# Reading an antibody interface on a Pseudomonas ATPase

A glutamate in an acidic loop is the landmark of this site on a Pseudomonas ATPase, shown here as what may be a single domain. Nearby helices supply hydrophobic side chains. The binder is an antibody Fv. All structures and binding outcomes here are predictions, with no experimental measurements behind them.

Target sequence: MRNFTVQYLFNGELRSHLFELKQEQLPVHEAALHLLELHFGDAENGLIMPPADASPEEIVQQAEVVGLTQIKVLD

Starting design: VH: EVQLVESGAEVKKPGASVKVSCKASGYTFTKYDMHWVRQAPGQRLEWMGWIIVSEGVTKYSQKFQDRVTITRDTSASTAYMELSSLRSEDTAIYYCARPLPYDRRGGSRSRHAALLYWGQGTLVTVSS VL: QSALTQPASVSGSPGQSITISCTGTSSDIGGKGGVSWFQQHPGKAPKLMLYDFSKRPSGVSSRFSGSKSGNTASLTISGLQAEDEADYYCSSVDSNLNIVFGGGTKLTVL

This is the structural model for those sequences.
Amino acid sequence: MRNFTVQYLFNGELRSHLFELKQEQLPVHEAALHLLELHFGDAENGLIMPPADASPEEIVQQAEVVGLTQIKVLD
Amino acid sequence: EVQLVESGAEVKKPGASVKVSCKASGYTFTKYDMHWVRQAPGQRLEWMGWIIVSEGVTKYSQKFQDRVTITRDTSASTAYMELSSLRSEDTAIYYCARPLPYDRRGGSRSRHAALLYWGQGTLVTVSS
Amino acid sequence: QSALTQPASVSGSPGQSITISCTGTSSDIGGKGGVSWFQQHPGKAPKLMLYDFSKRPSGVSSRFSGSKSGNTASLTISGLQAEDEADYYCSSVDSNLNIVFGGGTKLTVL
């Protein structure tokens, strides 16, 4: 398990969250996916979650549309 | 039984605003987003925007983003659409619509908002 | 706003099959935008007939089927019946998460 601190804006408000994950690195698009699950995981709408085969760019874009922006993974 | 019941018809003058309500019942209101779609007489369906009910996050179509405000009151299970600076071209039926449940395990490979439940529509007439 | 292209009208006789096309771009149907089809009778709200190109919600007849090829989705109605006479709209979702509709197709049953 490794800790990753993710800093981001949610609707323009600065937020930070600690993820404990079994991986060596956390790319920004995977952080975006974790944030989508954190904020909207209970939602029943295909527009919130990206398609199963979404590219890294598509995942980040979808997060931005729902108000998750400036996503940074801090070392 | 899922139902979306909209407020009654409105007659407005150019330059006014209108606020249409959409009362939801038969499901957990905060679990689904709500969409607003309008249809002018003889015209196509036109998407105006949506709201993620739990968080209040909205997205508006570029055409309407300067004039539309979508809100909700979770304690009343009611969504609202307000359109300002009304013009005669805004004469239309305004619908609220809720999507079909999203099944992530069903292997969806596409973005979709399968609008399954619709309100009865609210006629807004803008005339001098 | 982007729009999807549909024929203005189609017609068919009872018992026949008809197909309505819906053509978009690489930013919607040609990309990862799914397609929904709606039936609308005069004075009524739209009814969802198909979603994600070909999936039917509960209660929709298997006479309604759908397919996709490239930038084009199709709705096929087999065993055409008088009550199928309506306006039909397709919709998709573009890469900016806007819902886009087609212009509608009037189906006449002769």

Numbering runs sequentially along each chain. Binder residues are marked VH or VL, and unmarked residues belong to the target. Each variant is built on the best design so far and compared with it.

## VH S110H

VH S110, in CDR-H3, only grazes P51. Suppose it becomes histidine: is that an upgrade for predicted binding?

Result: No, more of a wash, and serine stays. Histidine also just grazes P51, which suggests that this position contributes little.

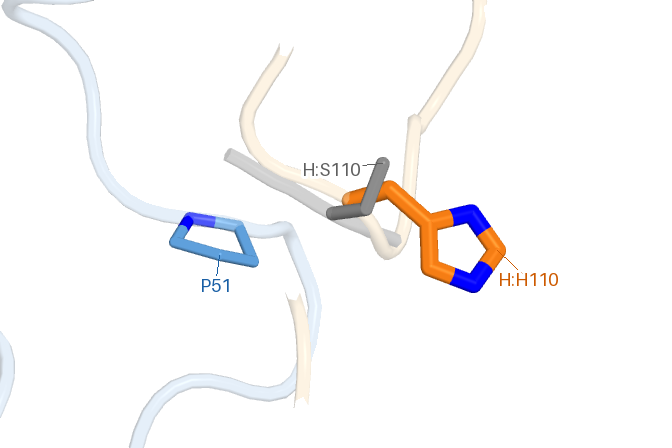
VH S110H beside P51, with the old side chain gray, the new one orange and target residues blue. Dashes in these pictures mark polar contacts in a single prediction; the text goes by what most predictions agree on, which may be fewer bonds.

## VL K32N and VL V93F

VL K32, in CDR-L1, lies against P51 and D53 and forms a salt bridge with E58. VL V93, in CDR-L3, touches L47. Do asparagine and phenylalanine here hurt predicted binding?

Result: Yes, it suffers, and the pair is dropped. The variant cannot be placed reliably on the target. Lost charge or crowding near L47 could be responsible.

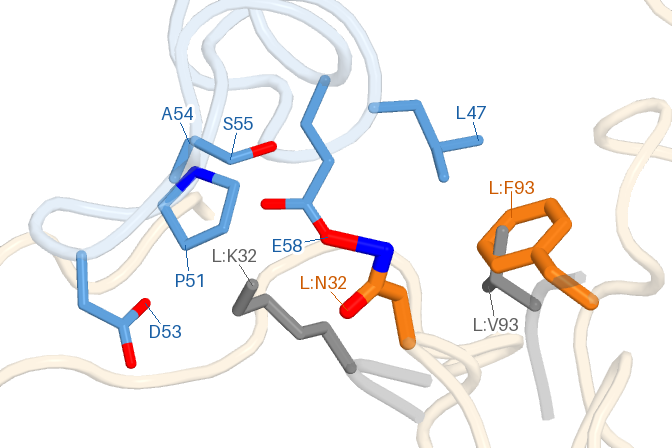
VL K32N and VL V93F with L47, P51, D53 and E58.

## VH S108E and VH A113F

In CDR-H3, VH S108 shares a backbone hydrogen bond with A52, and VH A113 rests against L47. Do glutamate and phenylalanine weaken the modelled interaction?

Result: Yes, they weaken it, and neither is kept. No dependable pose emerges. Glutamate may be repelled by the acidic surface, or the ring may not fit.

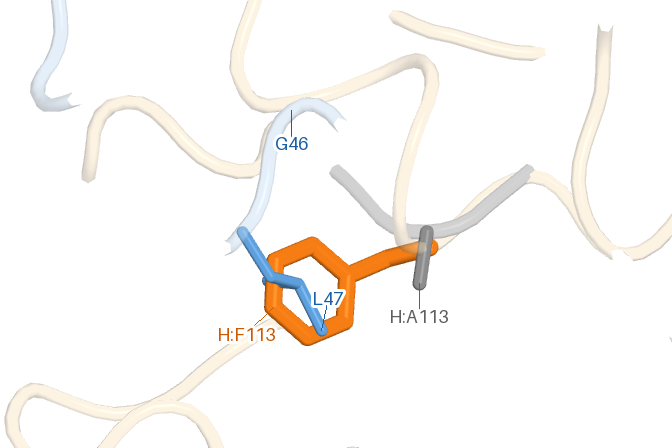
VH A113F near G46 and L47, with the variant laid onto the earlier design's pose.

## VH R109V

VH R109, in CDR-H3, brushes P51, A52 and D53. Is the valine variant predicted to bind more tightly or more loosely?

Result: More loosely, so arginine stays. The pose becomes uncertain, and the arginine's faint contacts do not explain the loss.

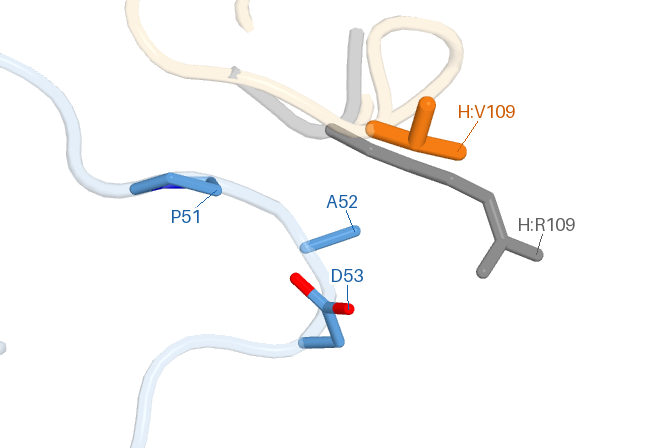
VH R109V with P51, A52 and D53.

## VL K32R and VL N96L

VL K32 touches P51 and D53 and pairs with E58, while VL N96, in CDR-L3, hydrogen bonds to Q61. Would arginine and leucine, respectively, upgrade predicted binding?

Result: Yes, an upgrade, and both carry forward. VL R32 forms salt bridges with D53 and E58 and hydrogen bonds to the D53 backbone. VL L96 only skims Q61 and V65. Elsewhere, VH R109 gains a salt bridge to D53 and VH R111 a hydrogen bond to Q62. Arginine's broad charged tip plausibly suits the neighboring acids, though neither substitution is tested alone.

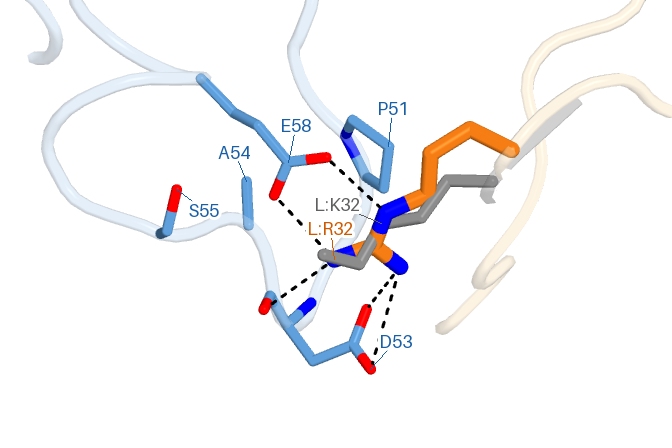
VL K32R with P51, D53 and E58.

## VH W50G and VH R104G

VH W50, in CDR-H2, sits against L47 and I48. VH R104, in CDR-H3, lightly touches G41, D42 and A43. Is glycine at both positions expected to hurt binding?

Result: Yes, severely, and both are discarded. No reliable pose is found. Removing tryptophan probably leaves a hydrophobic gap, and the glycines may also loosen the loops.

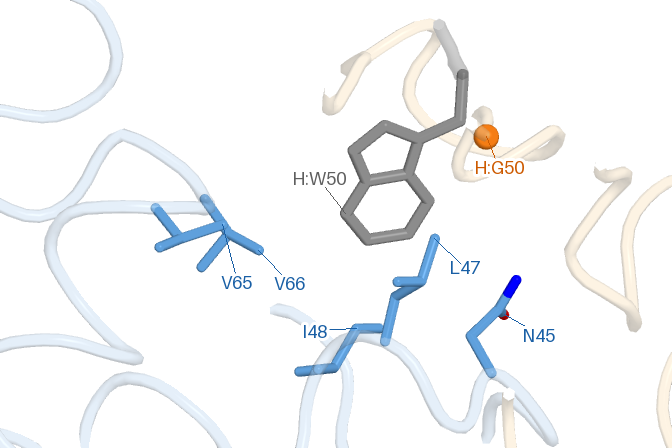
VH W50G with N45, L47, I48, V65 and V66.

## VH R109T

VH R109 now lies against D53 and forms a salt bridge with it. Does threonine weaken the predicted interaction?

Result: No, it is essentially unaffected, and arginine is retained. Threonine still touches D53, and VH R104 gains contact with M49. The salt bridge appears dispensable. The earlier valine is similar in shape but lacks a hydroxyl and was tried in a different design, so the contrast has no certain cause.

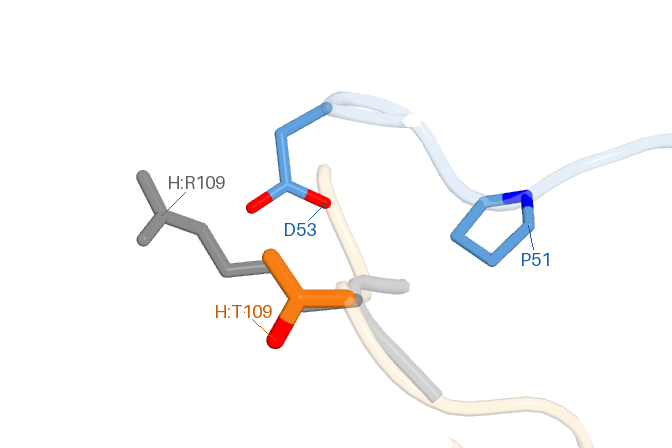
VH R109T with P51 and D53.

## VL R32P

VL R32 touches P51, bonds to the D53 backbone and pairs with D53 and E58. Is the proline variant a tighter or a looser binder in the model?

Result: Far looser, and it is set aside. Its pose is unresolved. Proline cannot make those salt bridges and may distort CDR-L1. The earlier loss with asparagine is also consistent with a need for positive charge.

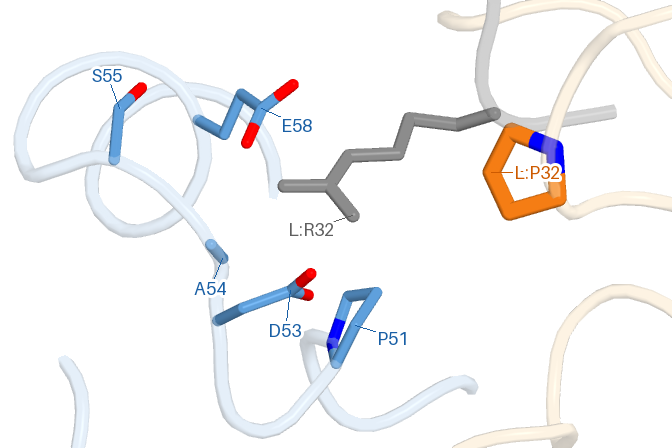
VL R32P with P51, D53 and E58.

## VH S108P

VH S108 meets A52 through a backbone hydrogen bond. Suppose proline replaces it: does predicted binding improve?

Result: No, it is about even, and serine remains. Proline makes no consistent target contact, so that hydrogen bond seems to add little.

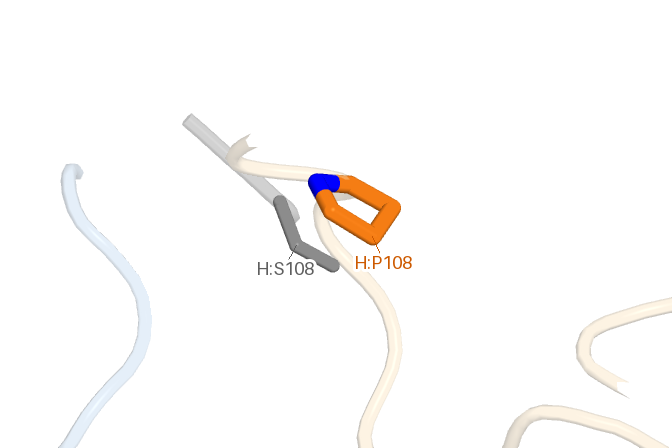
VH S108P, with no target residue close enough to be drawn.

## VH Y102R and VH G106I

In CDR-H3, VH Y102 makes a backbone hydrogen bond with E44 and contacts E44, N45, G46 and M49. VH G106 has no stable contact. Do arginine and isoleucine, respectively, hurt predicted binding?

Result: No, they help, and both carry forward. VH R102 hydrogen bonds to the backbone of G41 and A43 while staying against E44 and N45. VH I106 remains disengaged. Arginine likely suits this loop's carbonyls and negative charge, but isoleucine could contribute by shaping CDR-H3.

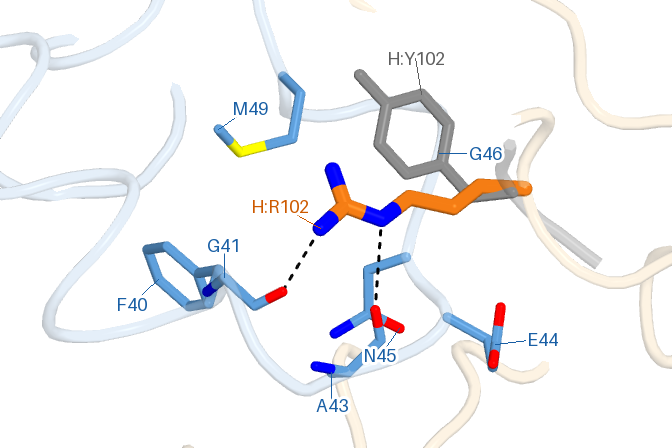
VH Y102R with G41, A43, E44, N45, G46 and M49.

## VH R104S and VL L96I

VH R104 now hydrogen bonds to the backbone of G41 and A43 and forms a salt bridge with E44. VL L96 grazes Q61. Do serine and isoleucine weaken the computed interaction?

Result: Yes, it weakens, and the pair is dropped. Serine has no lasting target contact, while isoleucine grazes Q61 as before and VH W50 gains contact with I48. Losing arginine's hold on the acidic loop is the likelier cause, though it is not isolated.

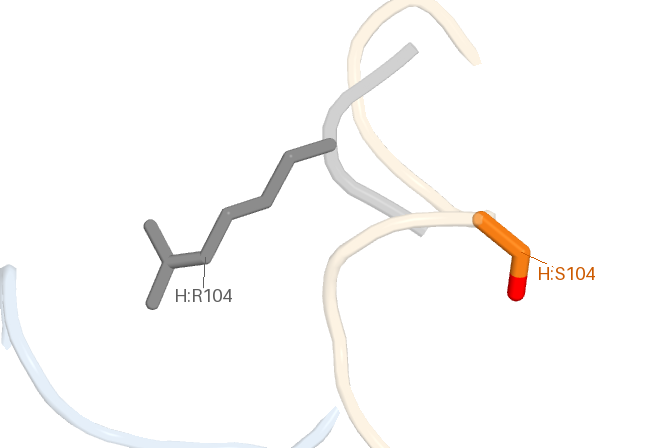
VH R104S, with the old binder laid onto the new pose and no target residue close enough to be drawn.

## VH D33V

VH D33, in CDR-H1, makes only marginal contact with N45. Is the valine variant expected to be tighter or looser?

Result: Much tighter, and it becomes the best design so far. Valine nestles against N45 and I48. New contacts join VH K31 to E44, VH W50 to V65 and VL L96 to Q61, while VH V57 leaves F10 and VH R102 loses its bond to A43. The gain probably comes from replacing a negative charge, unwelcome near an acidic loop, with a compact nonpolar group that suits I48.

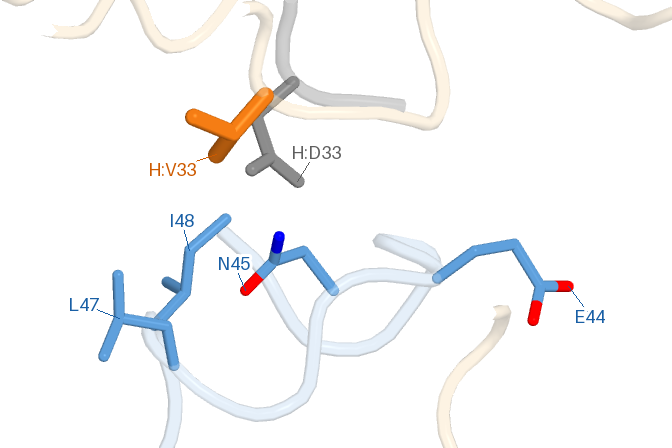
VH D33V with E44, N45, L47 and I48.

## VH R111G and VL L97N

VH R111, in CDR-H3, contacts L47 and P51 and hydrogen bonds to Q62. VL L97, in CDR-L3, rests on L47 and V65. Would glycine and asparagine, respectively, be a predicted upgrade?

Result: No, a large downgrade, and neither is kept. Glycine loses steady contact, and asparagine only brushes L47, Q62 and V65. VL V93 also leaves L47, and contacts with A52 and Q61 lapse, although VL R32 settles closer to E58. Together the substitutions seem to strip the hydrophobic cover from L47.

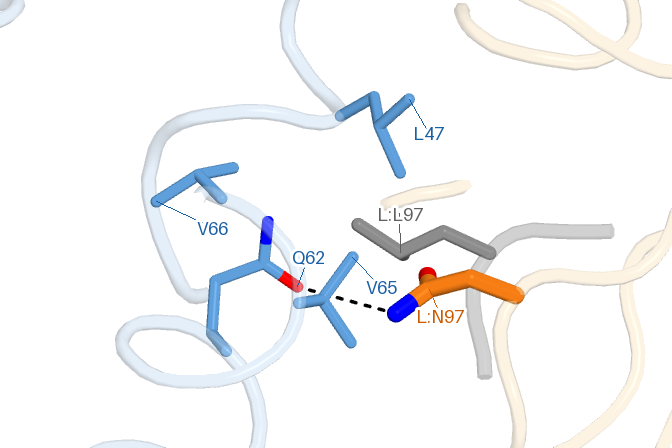
VL L97N with L47, Q62, V65 and V66.

## VH V33F and VH R109F

VH V33 touches N45 and I48, and VH R109 pairs with D53. Does phenylalanine at both positions hurt modelled binding?

Result: Yes, it suffers, and both are dropped. VH F33 adds contact with L47, but VH I52 loses I48, and VH F109 merely grazes P51. VH V57 reaches N11 and G67, and VH R102 regains its bond to A43. Since threonine showed the D53 salt bridge to be expendable, awkward bulk at either position is a plausible cause.

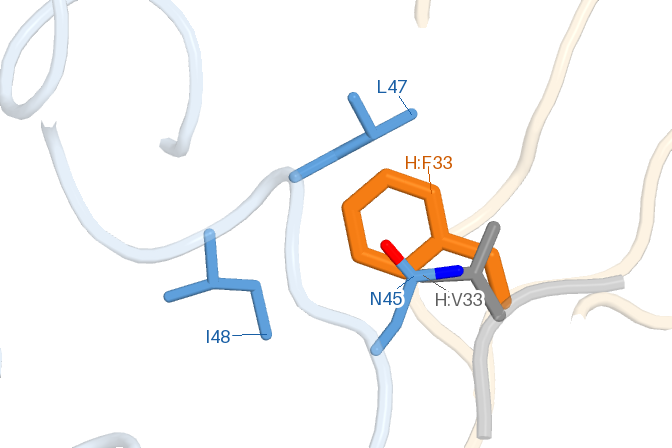
VH V33F with N45, L47 and I48.

## VH Y32V

VH Y32, in CDR-H1, lies against E44. Does valine weaken the predicted interaction?

Result: Yes, greatly, so tyrosine stays. Valine only brushes A43, and VH K31 loses its backbone hydrogen bond and packing with E44. VH W50 shifts from V65 to I48, and new contacts from VH V57 to F10 and VH H112 to G46 do not compensate. The ring probably helps seat CDR-H1 against E44.

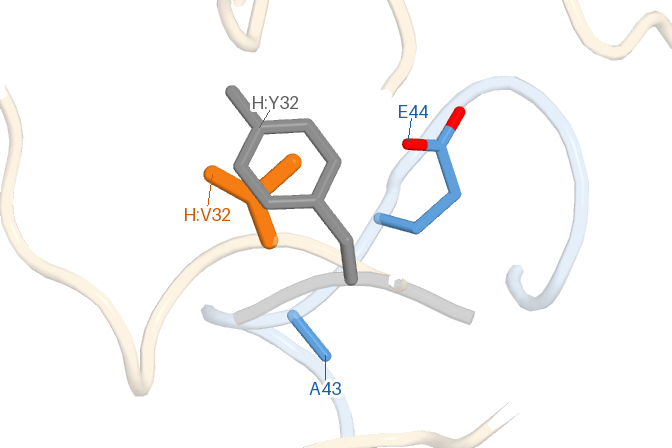
VH Y32V with A43 and E44.

## What this target wants

The best design overall carries VH D33V, VH Y102R, VH G106I, VL K32R and VL N96L. It has a confidently modelled interface and is predicted to bind far better than the starting design.

Final design: VH: EVQLVESGAEVKKPGASVKVSCKASGYTFTKYVMHWVRQAPGQRLEWMGWIIVSEGVTKYSQKFQDRVTITRDTSASTAYMELSSLRSEDTAIYYCARPLPRDRRIGSRSRHAALLYWGQGTLVTVSS VL: QSALTQPASVSGSPGQSITISCTGTSSDIGGRGGVSWFQQHPGKAPKLMLYDFSKRPSGVSSRFSGSKSGNTASLTISGLQAEDEADYYCSSVDSLLNIVFGGGTKLTVL

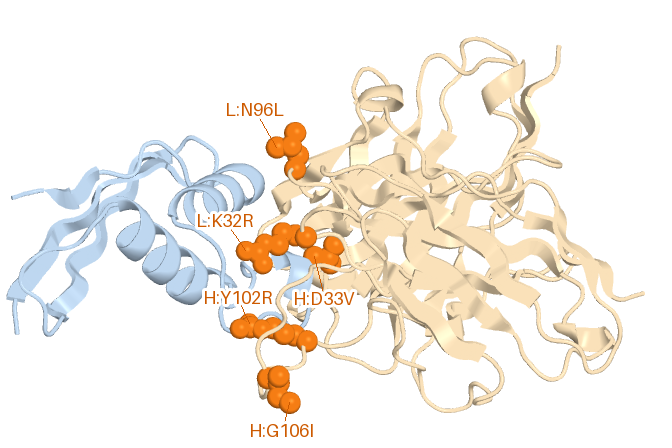
The final complex, with the target pale blue, the binder pale orange and side chains that differ from the start as orange spheres.

The predictions favor long, positive hydrogen bond donors at the acidic patches: arginine at VH 102 and VH 104 for the G41 to E44 loop, and at VL 32 for D53 and E58. They also favor keeping the VH Y32 ring against E44.

Toward the hydrophobic surface, they favor a compact nonpolar side chain at VH 33 beside I48, along with VH W50, VL V93, VL L97 and the long arm of VH R111 around L47 and V65. Support for those last four, and for VH 102 and VH 104, comes from paired substitutions. VH S110H, VH S108P and VH R109T make little predicted difference.

The predictions disfavor aspartate at VH 33, proline at VL 32 and trimming the large side chains that cover E44 and L47. Extra bulk is no shortcut either: every variant that introduces phenylalanine, always alongside another substitution, is predicted to bind less well.